Designing a nanobody against an AIG2-like domain protein

The target is a gamma-glutamylcyclotransferase AIG2-like domain-containing protein from Actinomycetota, and this sequence may be just one domain of it.

Target sequence: MEKPPVFVYGTLKQGEKLFHHISHTVKEILPAYIEGTLYDTPFGYPLLVCGNAEDSPRITGTLLIPLDDLYDEMVRIIDVIEGEAGFSKELKEVTLESGSRLGAIVHCYHEPPPYAQPFYGTEWP

The site is mostly helical. One stretch presents His20, His21 and His24. Another runs from Asp69 and Leu70, in a loop, into a helix where nonpolar Ile77, Val80 and Ile81 lie among charged Asp72, Glu73, Arg76 and Glu84.

The binder is a nanobody of 113 residues, numbered sequentially rather than by an antibody scheme.

Starting sequence: EVQLVESGGGVVQPGGSLRLSCVASRITSGRPIMAWYRQTPGNQRDWLATILEYGGTAYADSVKGRFTVSRDNAKNTVYLQMNSLRPEDTALYYCRDGTYGYWGQGTLVTVSS

Predicted structure:
Amino acid sequence: MEKPPVFVYGTLKQGEKLFHHISHTVKEILPAYIEGTLYDTPFGYPLLVCGNAEDSPRITGTLLIPLDDLYDEMVRIIDVIEGEAGFSKELKEVTLESGSRLGAIVHCYHEPPPYAQPFYGTEWP
Amino acid sequence: EVQLVESGGGVVQPGGSLRLSCVASRITSGRPIMAWYRQTPGNQRDWLATILEYGGTAYADSVKGRFTVSRDNAKNTVYLQMNSLRPEDTALYYCRDGTYGYWGQGTLVTVSS
């Protein structure tokens, strides 16, 4: 996929604290799932440690599909927001409600940082 | 009612620099998201740079390293510093308010010998 959409699971979800930074760039929003482990943080946002299909829970989030001409705007804004919080940009497979799988940009950690707190659930908050 | 006024456009030689300004005509509370775009005839507007509410900045690949967006909140003004200008930067340049979606009238930049 030449222009993969963005999977969000925290403050960038529609209705959450930071969505307004990118809302004008959004064409479509779809429920989606990614394999990984959610953590909470003391900073008011969650943290995903990316996993694999065999060993990791399914985490609920949404897929943001940009307007065709605003793809770069959405992605670069999200990169700035997530980079300041120390997330790594990854391309991972996500699963739609239809069961279809596709590649999506996700911002996650490879291992929980020291401030990560347990989160007992699969959908933040 | 909010009005955005771009200024600072003009004619410049390749390799030159210009600084564009975007002034909001009415103060609103907060620090709005502001962005710069440009447009050539027959094409859609191209996104160039955004300055976020908290001051973070994002750039299109075509201008990263050459253009810098900044803001002076006391003056309700957003700037676009354009360096190392090329003929393909010739365009009408717009600012846009990300909160209300207003556009300015544009300021023309022409890069030619």

Its CDR1 and CDR3 loops meet the target's histidines, CDR2 reaches across both stretches, and the framework lies against target Asp69, Asp72, Glu73 and Arg76. All structures and binding outcomes here come from computation, not from measurement. Every substitution is in the binder, and each design is ranked by predicted binding against the working design, the best so far.

1. Problem: Ile33 in CDR1 rests against target His20 and His21, and Arg96 in CDR3 against target His24. What do Ile33Gln and Arg96Thr do? Solution: The design ranks lower and is set aside. Gln33 hydrogen-bonds to target His21, including its backbone, but Thr96 finds no lasting partner, the binder shifts, and its Leu52 leaves target Ile77. The new bonds apparently do not repay the lost packing.

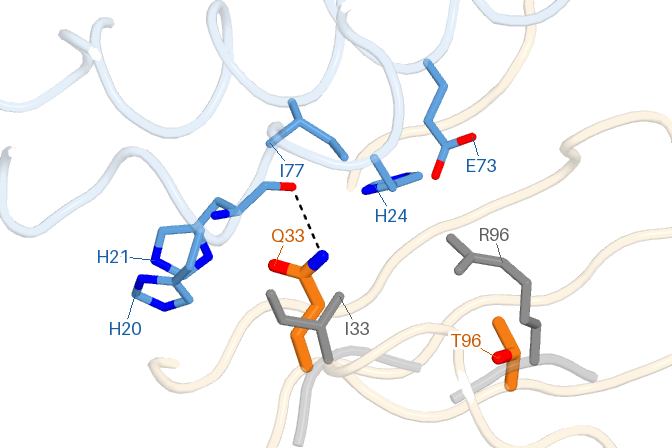
Ile33Gln and Arg96Thr near target His20, His21, His24, Glu73 and Ile77, with old side chains gray, new ones orange and target residues blue. Only one of the repeated predictions is pictured each time, with dashes for its possible hydrogen bonds; the text follows the consensus of the predictions, so the two can differ.

2. Problem: Ile33 lies on target His20 and His21, while Gly98 and Thr99 in CDR3 make no regular contact. How do Ile33Val, Gly98Ser and Thr99Asp fare? Solution: They rank higher, and all three enter the working design. Val33 keeps target His21, Ser98 settles against target His24 as binder Arg96 withdraws, and Asp99 has no stable contact. Binder Glu53 also gains packing on target His21. Small side chains may fit the histidines well, though no substitution can be credited alone.

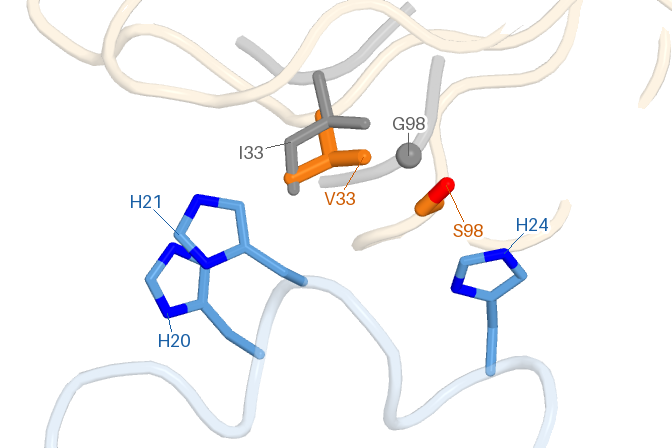
Ile33Val and Gly98Ser with target His20, His21 and His24.

3. Problem: Val33 touches target His21. In CDR2, Leu52 spans target His21, Ile77 and Ile81, and Thr57 grazes target Val80. What follows from Val33Phe, Leu52Ala and Thr57Gln? Solution: The design ranks far lower, with no reliable binding arrangement. Alanine probably leaves a gap over the isoleucines, and phenylalanine may crowd the histidine.

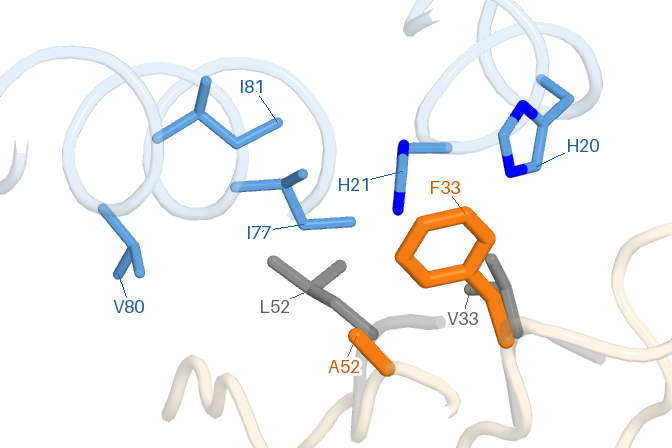
Val33Phe and Leu52Ala, laid onto the earlier pose, with target His20, His21, Ile77, Val80 and Ile81.

4. Problem: Near Leu52 and its contacts with target His21, Ile77 and Ile81, Gly56 has no regular partner and Tyr59 brushes target Arg76. What about Leu52Ser, Gly56Asp and Tyr59Leu? Solution: This combination ranks far lower and cannot be placed with confidence. Serine is likely a poor cover for nonpolar surface, and Asp56 may bring negative charge near target Glu84.

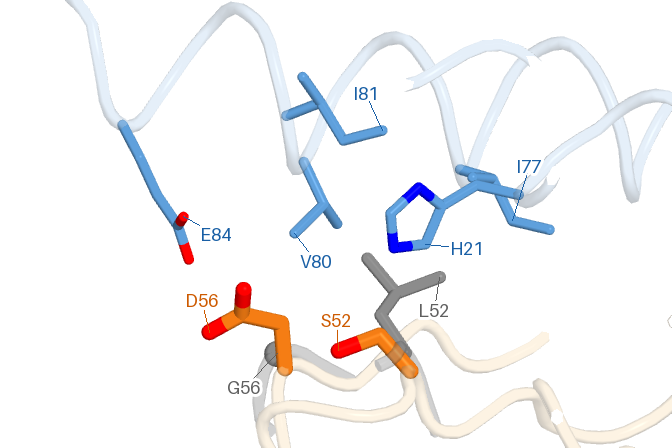
Leu52Ser and Gly56Asp, laid onto the earlier pose, with target His21, Ile77, Val80, Ile81 and Glu84.

5. Problem: Leu52 covers the same patch, Tyr54 in CDR2 leans on target Ile81 and Glu84 and hydrogen-bonds to the latter, and Arg96 skims target His24. Where do Leu52His, Tyr54Leu and Arg96Ile lead? Solution: The result ranks far lower, and its docking is uncertain. Histidine puts a polar ring by the isoleucines and Leu54 lacks a side-chain hydrogen-bond donor, so either could contribute.

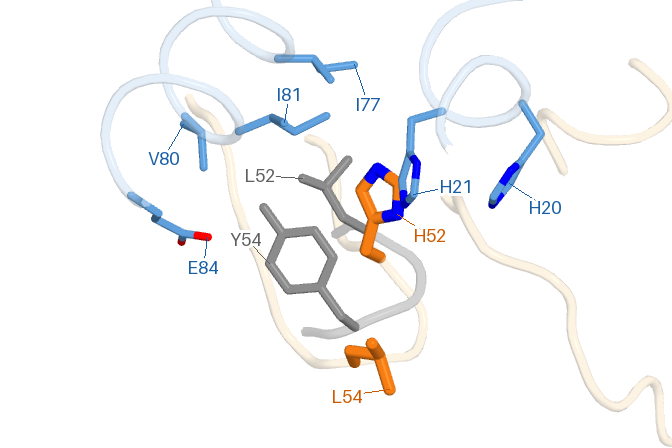
Leu52His and Tyr54Leu, laid onto the earlier pose, with target His20, His21, Ile77, Val80, Ile81 and Glu84.

6. Problem: Tyr54 holds target Ile81 and Glu84, Ala58 in CDR2 sits against target Arg76 and Ile77, and Ser98 meets target His24. How do Tyr54Asn, Ala58Ser and Ser98Arg compare? Solution: They rank far lower, without a trustworthy pose. Asn54 may fall short of the glutamate, Ser58 adds polarity beside an isoleucine, and Arg98 may be too large, but these effects cannot be separated.

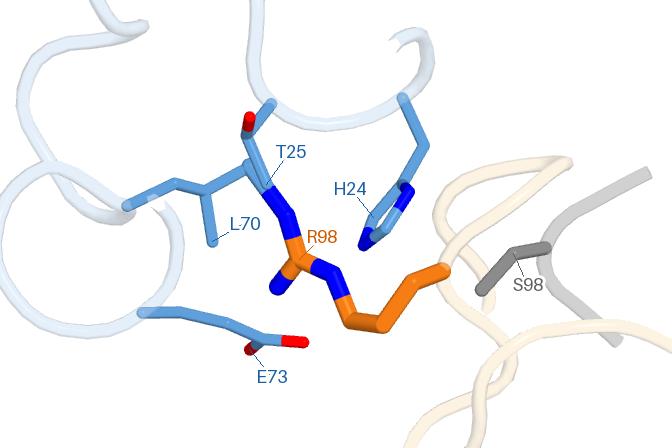
Ser98Arg with target His24, Thr25, Leu70 and Glu73.

7. Problem: Glu53 in CDR2 hydrogen-bonds to target His20 and, through its backbone, to target His21, on which it also packs. Tyr54 engages target Ile81 and Glu84. What happens with Glu53Ser and Tyr54Glu? Solution: The pair ranks far lower. Ser53 only grazes the two histidines, and Glu54 bonds to target His21, abandoning the tyrosine's partners. Repulsion between Glu54 and target Glu84 is a plausible cause.

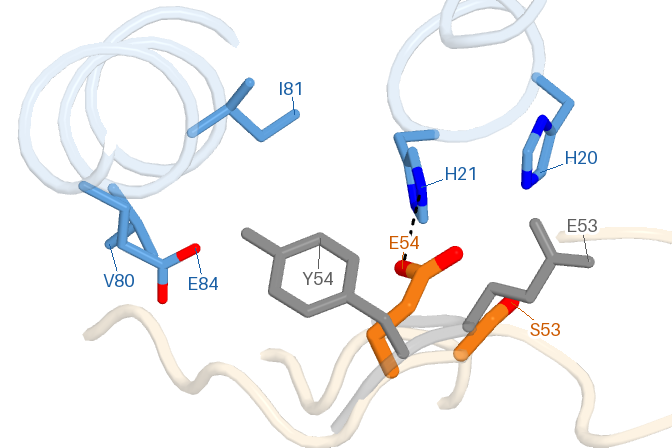
Glu53Ser and Tyr54Glu with target His20, His21, Val80, Ile81 and Glu84.

8. Problem: Tyr59 makes only slight contact with target Arg76. What does Tyr59His do? Solution: The design ranks about level and is not kept. His59 brushes the same arginine, suggesting that this side chain lies outside the main interface.

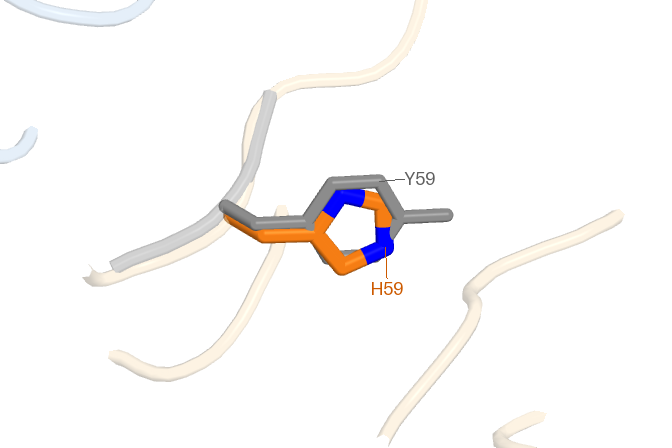
Tyr59His, with no target residue near enough to draw.

9. Problem: Gly56 has no side chain and no regular target contact. What is the effect of Gly56Ala? Solution: It ranks higher and joins the working design. Ala56 lightly touches target Val80 and Glu84. The methyl group may cover a little nonpolar surface, or steady CDR2 by restricting its backbone.

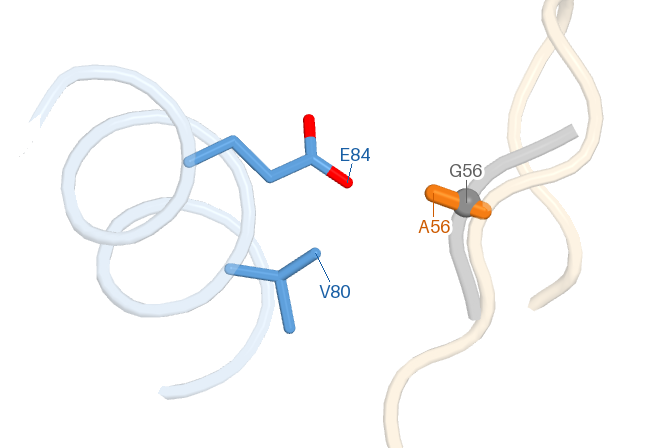
Gly56Ala with target Val80 and Glu84.

10. Problem: Thr50 in CDR2 hydrogen-bonds to target Glu73 and rests on target Ile77. Leu52 spans target His21, Ile77 and Ile81, and Tyr59 skims target Arg76. How do Thr50Asp, Leu52Phe and Tyr59Pro fare? Solution: Together they rank far lower, and no dependable complex emerges. Asp50 would face another acid, Phe52 may be too bulky, and Pro59 could distort the backbone.

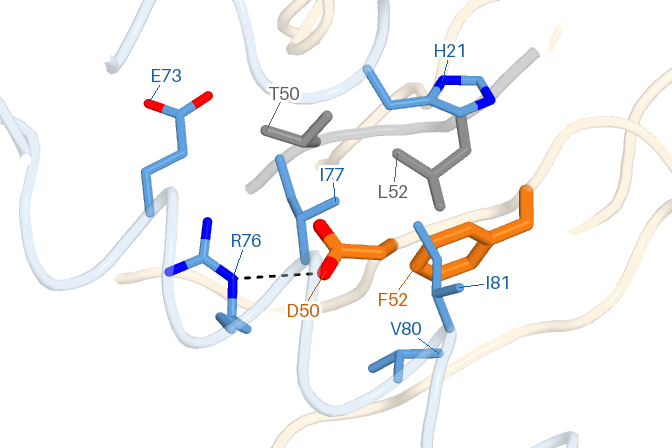
Leu52Phe and Thr50Asp with target His21, Glu73, Arg76, Ile77, Val80 and Ile81.

11. Problem: Thr57 and Tyr59 lightly touch target Val80 and Arg76, respectively. What comes of Thr57Leu and Tyr59Arg? Solution: The ranking hardly moves, and neither is kept. Both light contacts persist, while binder Arg96 gains packing on target His24 and binder Tyr54 loses packing on target His21. The substituted side chains probably point mostly into solvent.

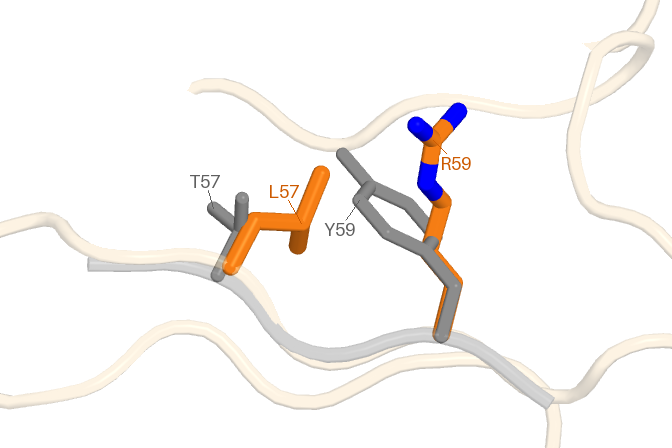
Thr57Leu and Tyr59Arg, with no target residue within drawing range.

12. Problem: Ala58 lies against target Arg76 and Ile77. What does Ala58Leu do there? Solution: This single substitution ranks far lower and leaves the binder's placement unresolved. The alanine probably sits so close to the helix that a larger side chain pushes the surfaces apart.

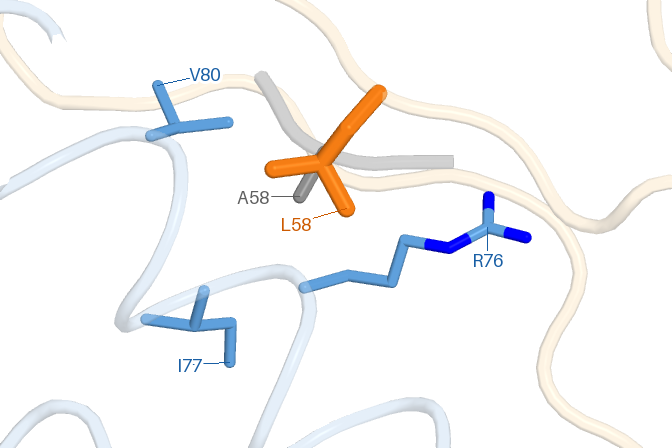
Ala58Leu with target Arg76, Ile77 and Val80.

13. Problem: Leu52 contacts target His21, Ile77 and Ile81, and Asp99 grazes target His20. What about Leu52Ile and Asp99Gly? Solution: The design ranks far lower, lacking a convincing pose. Isoleucine matches leucine in size but branches nearer the backbone, so shape may matter as well as hydrophobicity. Glycine could also loosen CDR3.

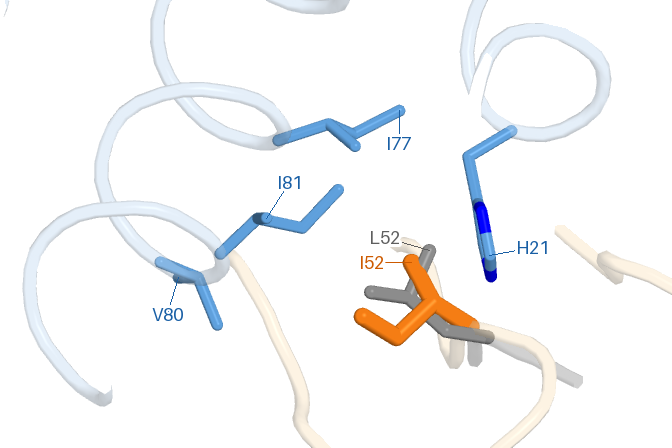
Leu52Ile with target His21, Ile77, Val80 and Ile81.

14. Problem: Glu53 hydrogen-bonds to target His20 and His21, and Asp99 just reaches target His20. How do Glu53Ser and Asp99Asn compare? Solution: They rank higher, and both pass into the working design. Ser53 hydrogen-bonds to both histidines and keeps the backbone bond to target His21, while Asn99 bonds to the backbone of target His20. Neutral groups that can both donate and accept hydrogen bonds may suit this spot. Since Glu53Ser also appears in design 7, the drop there more likely reflects Tyr54Glu.

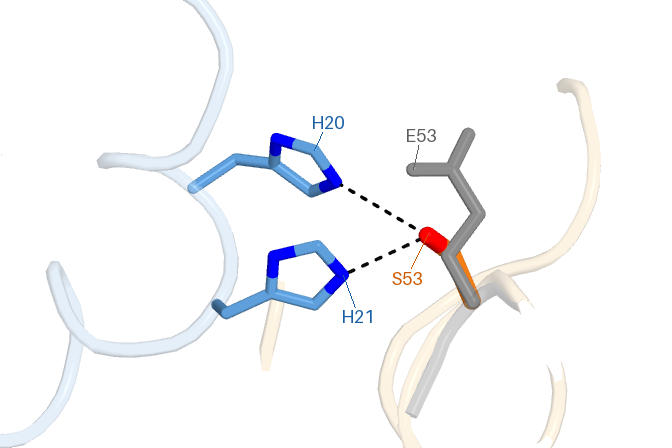
Glu53Ser with target His20 and His21.

15. Problem: Ser98 nestles against target His24. What follows from Ser98Asn? Solution: The design ranks far lower. The binder adopts a different pose, in which Asn98 has no lasting contact. The space beside the histidine may be too tight for an amide.

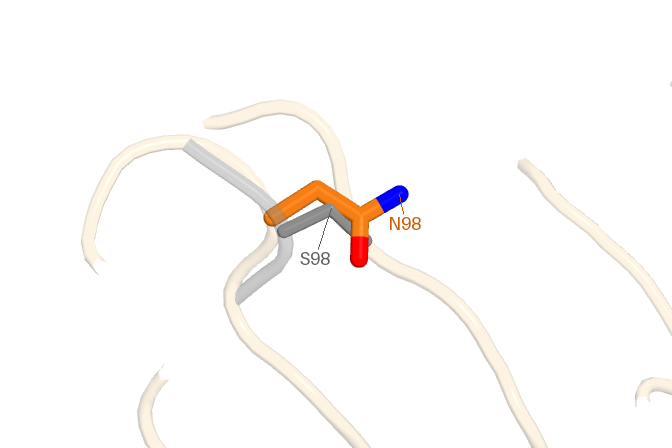
Ser98Asn, with the old binder laid onto the new pose and no target residue near enough to draw.

16. Problem: Tyr54 now lies against target His21 and Glu84 and hydrogen-bonds to the glutamate. What does Tyr54Phe do? Solution: It ranks far lower, with no well-defined docking. Only the hydroxyl is removed, which suggests that its bond to target Glu84 anchors CDR2. That also fits the earlier results with leucine, asparagine and glutamate.

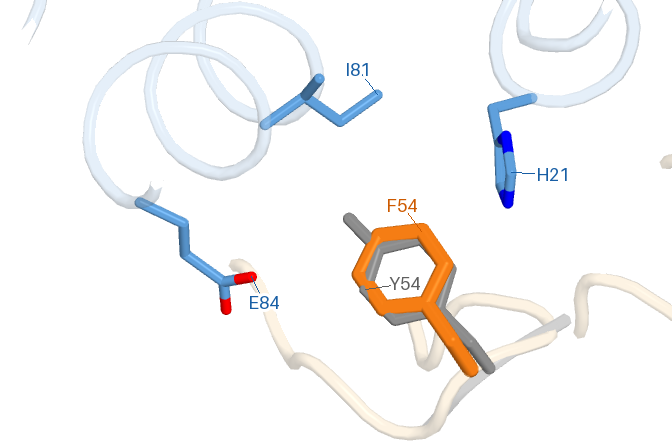
Tyr54Phe with target His21, Ile81 and Glu84.

17. Problem: Ser53 bonds to target His20 and His21, Arg96 brushes target His24 and Leu70, and Ser98 rests on target His24. Where do Ser53Thr, Arg96Ile and Ser98Asp lead? Solution: The trio ranks far lower and docks differently. Thr53 now packs against target Glu84 and bonds to its backbone, while Ile96 and Asp98 have no stable partners. Losing Ser98 could be enough, as design 15 suggests.

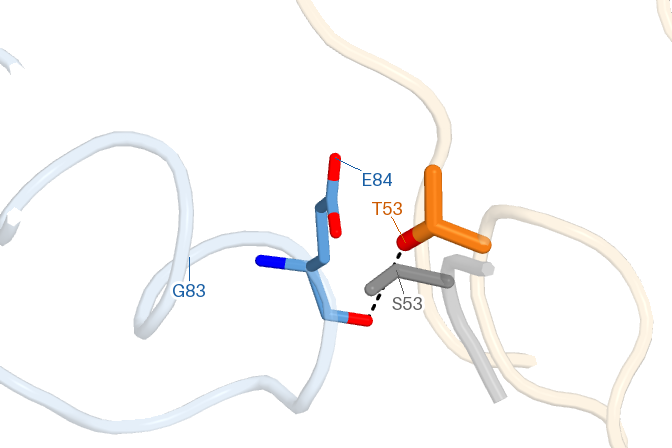
Ser53Thr with target Gly83 and Glu84, the old binder laid onto the new pose.

18. Problem: Thr57 skims target Val80. What is the effect of Thr57Arg? Solution: The design ranks much the same and is not adopted. Arg57 keeps that faint contact, consistent with an exposed position that tolerates varied chemistry.

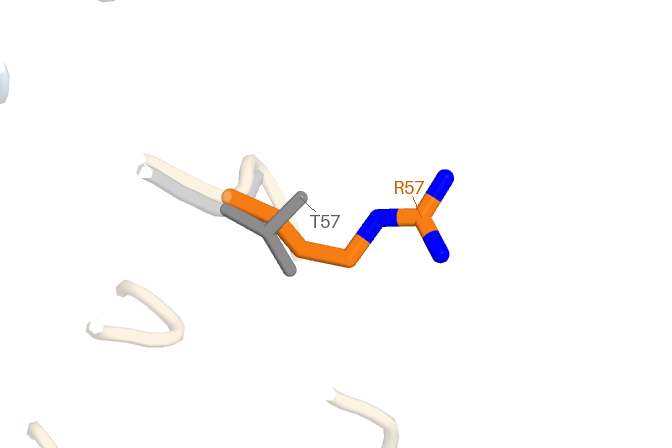
Thr57Arg, with no target residue close enough to show.

19. Problem: Neither Arg31 in CDR1 nor Tyr100 in CDR3 regularly touches the target. How do Arg31Asn and Tyr100Asn fare? Solution: The pair ranks higher and is kept. Neither asparagine makes a lasting contact, though binder Arg96 gains packing on target His24 and binder Ser53 loses its backbone bond to target His21. These contacts do not clearly explain the gain.

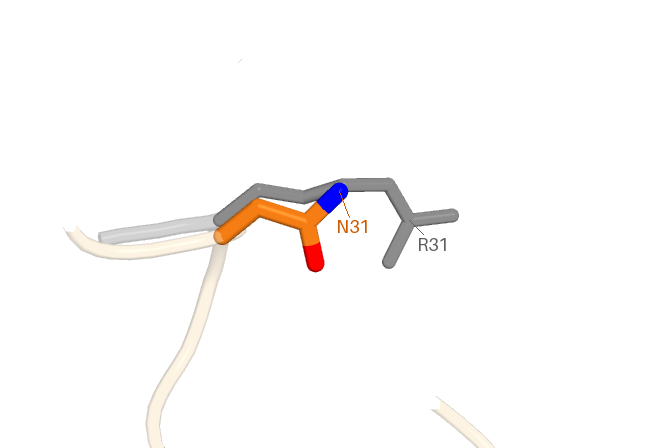
Arg31Asn, with no target residue near enough to draw.

Design 19 is the best overall and ranks far higher than the start, with a confidently predicted interface. It carries Arg31Asn, Ile33Val, Glu53Ser, Gly56Ala, Gly98Ser, Thr99Asn and Tyr100Asn.

Final sequence: EVQLVESGGGVVQPGGSLRLSCVASRITSGNPVMAWYRQTPGNQRDWLATILSYGATAYADSVKGRFTVSRDNAKNTVYLQMNSLRPEDTALYYCRDSNNGYWGQGTLVTVSS

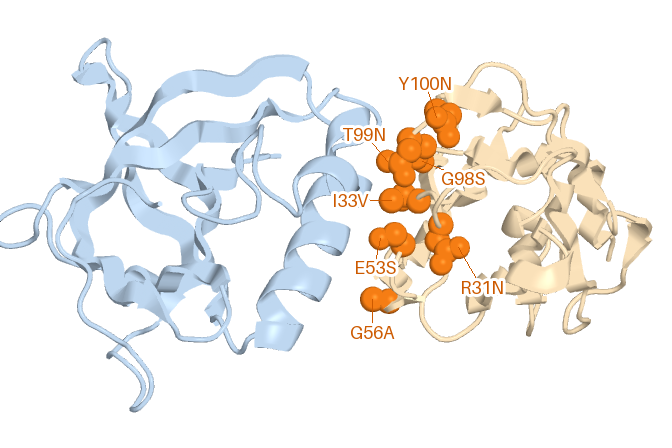
The whole final complex, with the target pale blue, the binder pale orange and side chains that differ from the start as orange spheres.

So what does this target want? Along its helix, the predictions favor a closely fitted CDR2: Tyr54 offering a hydroxyl to target Glu84, little Ala58 against target Arg76 and Ile77, and alanine over glycine at 56. They also favor Leu52 across target His21, Ile77 and Ile81, and Thr50 bonding to target Glu73, although neither is changed in isolation. The framework supplies contacts that no design tests: Tyr37 on target Leu70 and Glu73, Trp47 on target Asp72, Glu73 and Arg76, and a salt bridge from Asp61 to target Arg76.

At the target's histidines, the predictions mostly favor compact, neutral side chains: Val33 and Ser53 at His21, Asn99 at the His20 backbone, and Ser98 at His24, where binder Arg96 also packs. Binder positions 57 and 59 appear tolerant but offer little. The clearest things to avoid are extra bulk at 58 or 98 and loss of the hydroxyl at 54. Replacing Leu52, or placing acids opposite target Glu73 and Glu84, also looks unfavorable, though that evidence comes only from combined substitutions.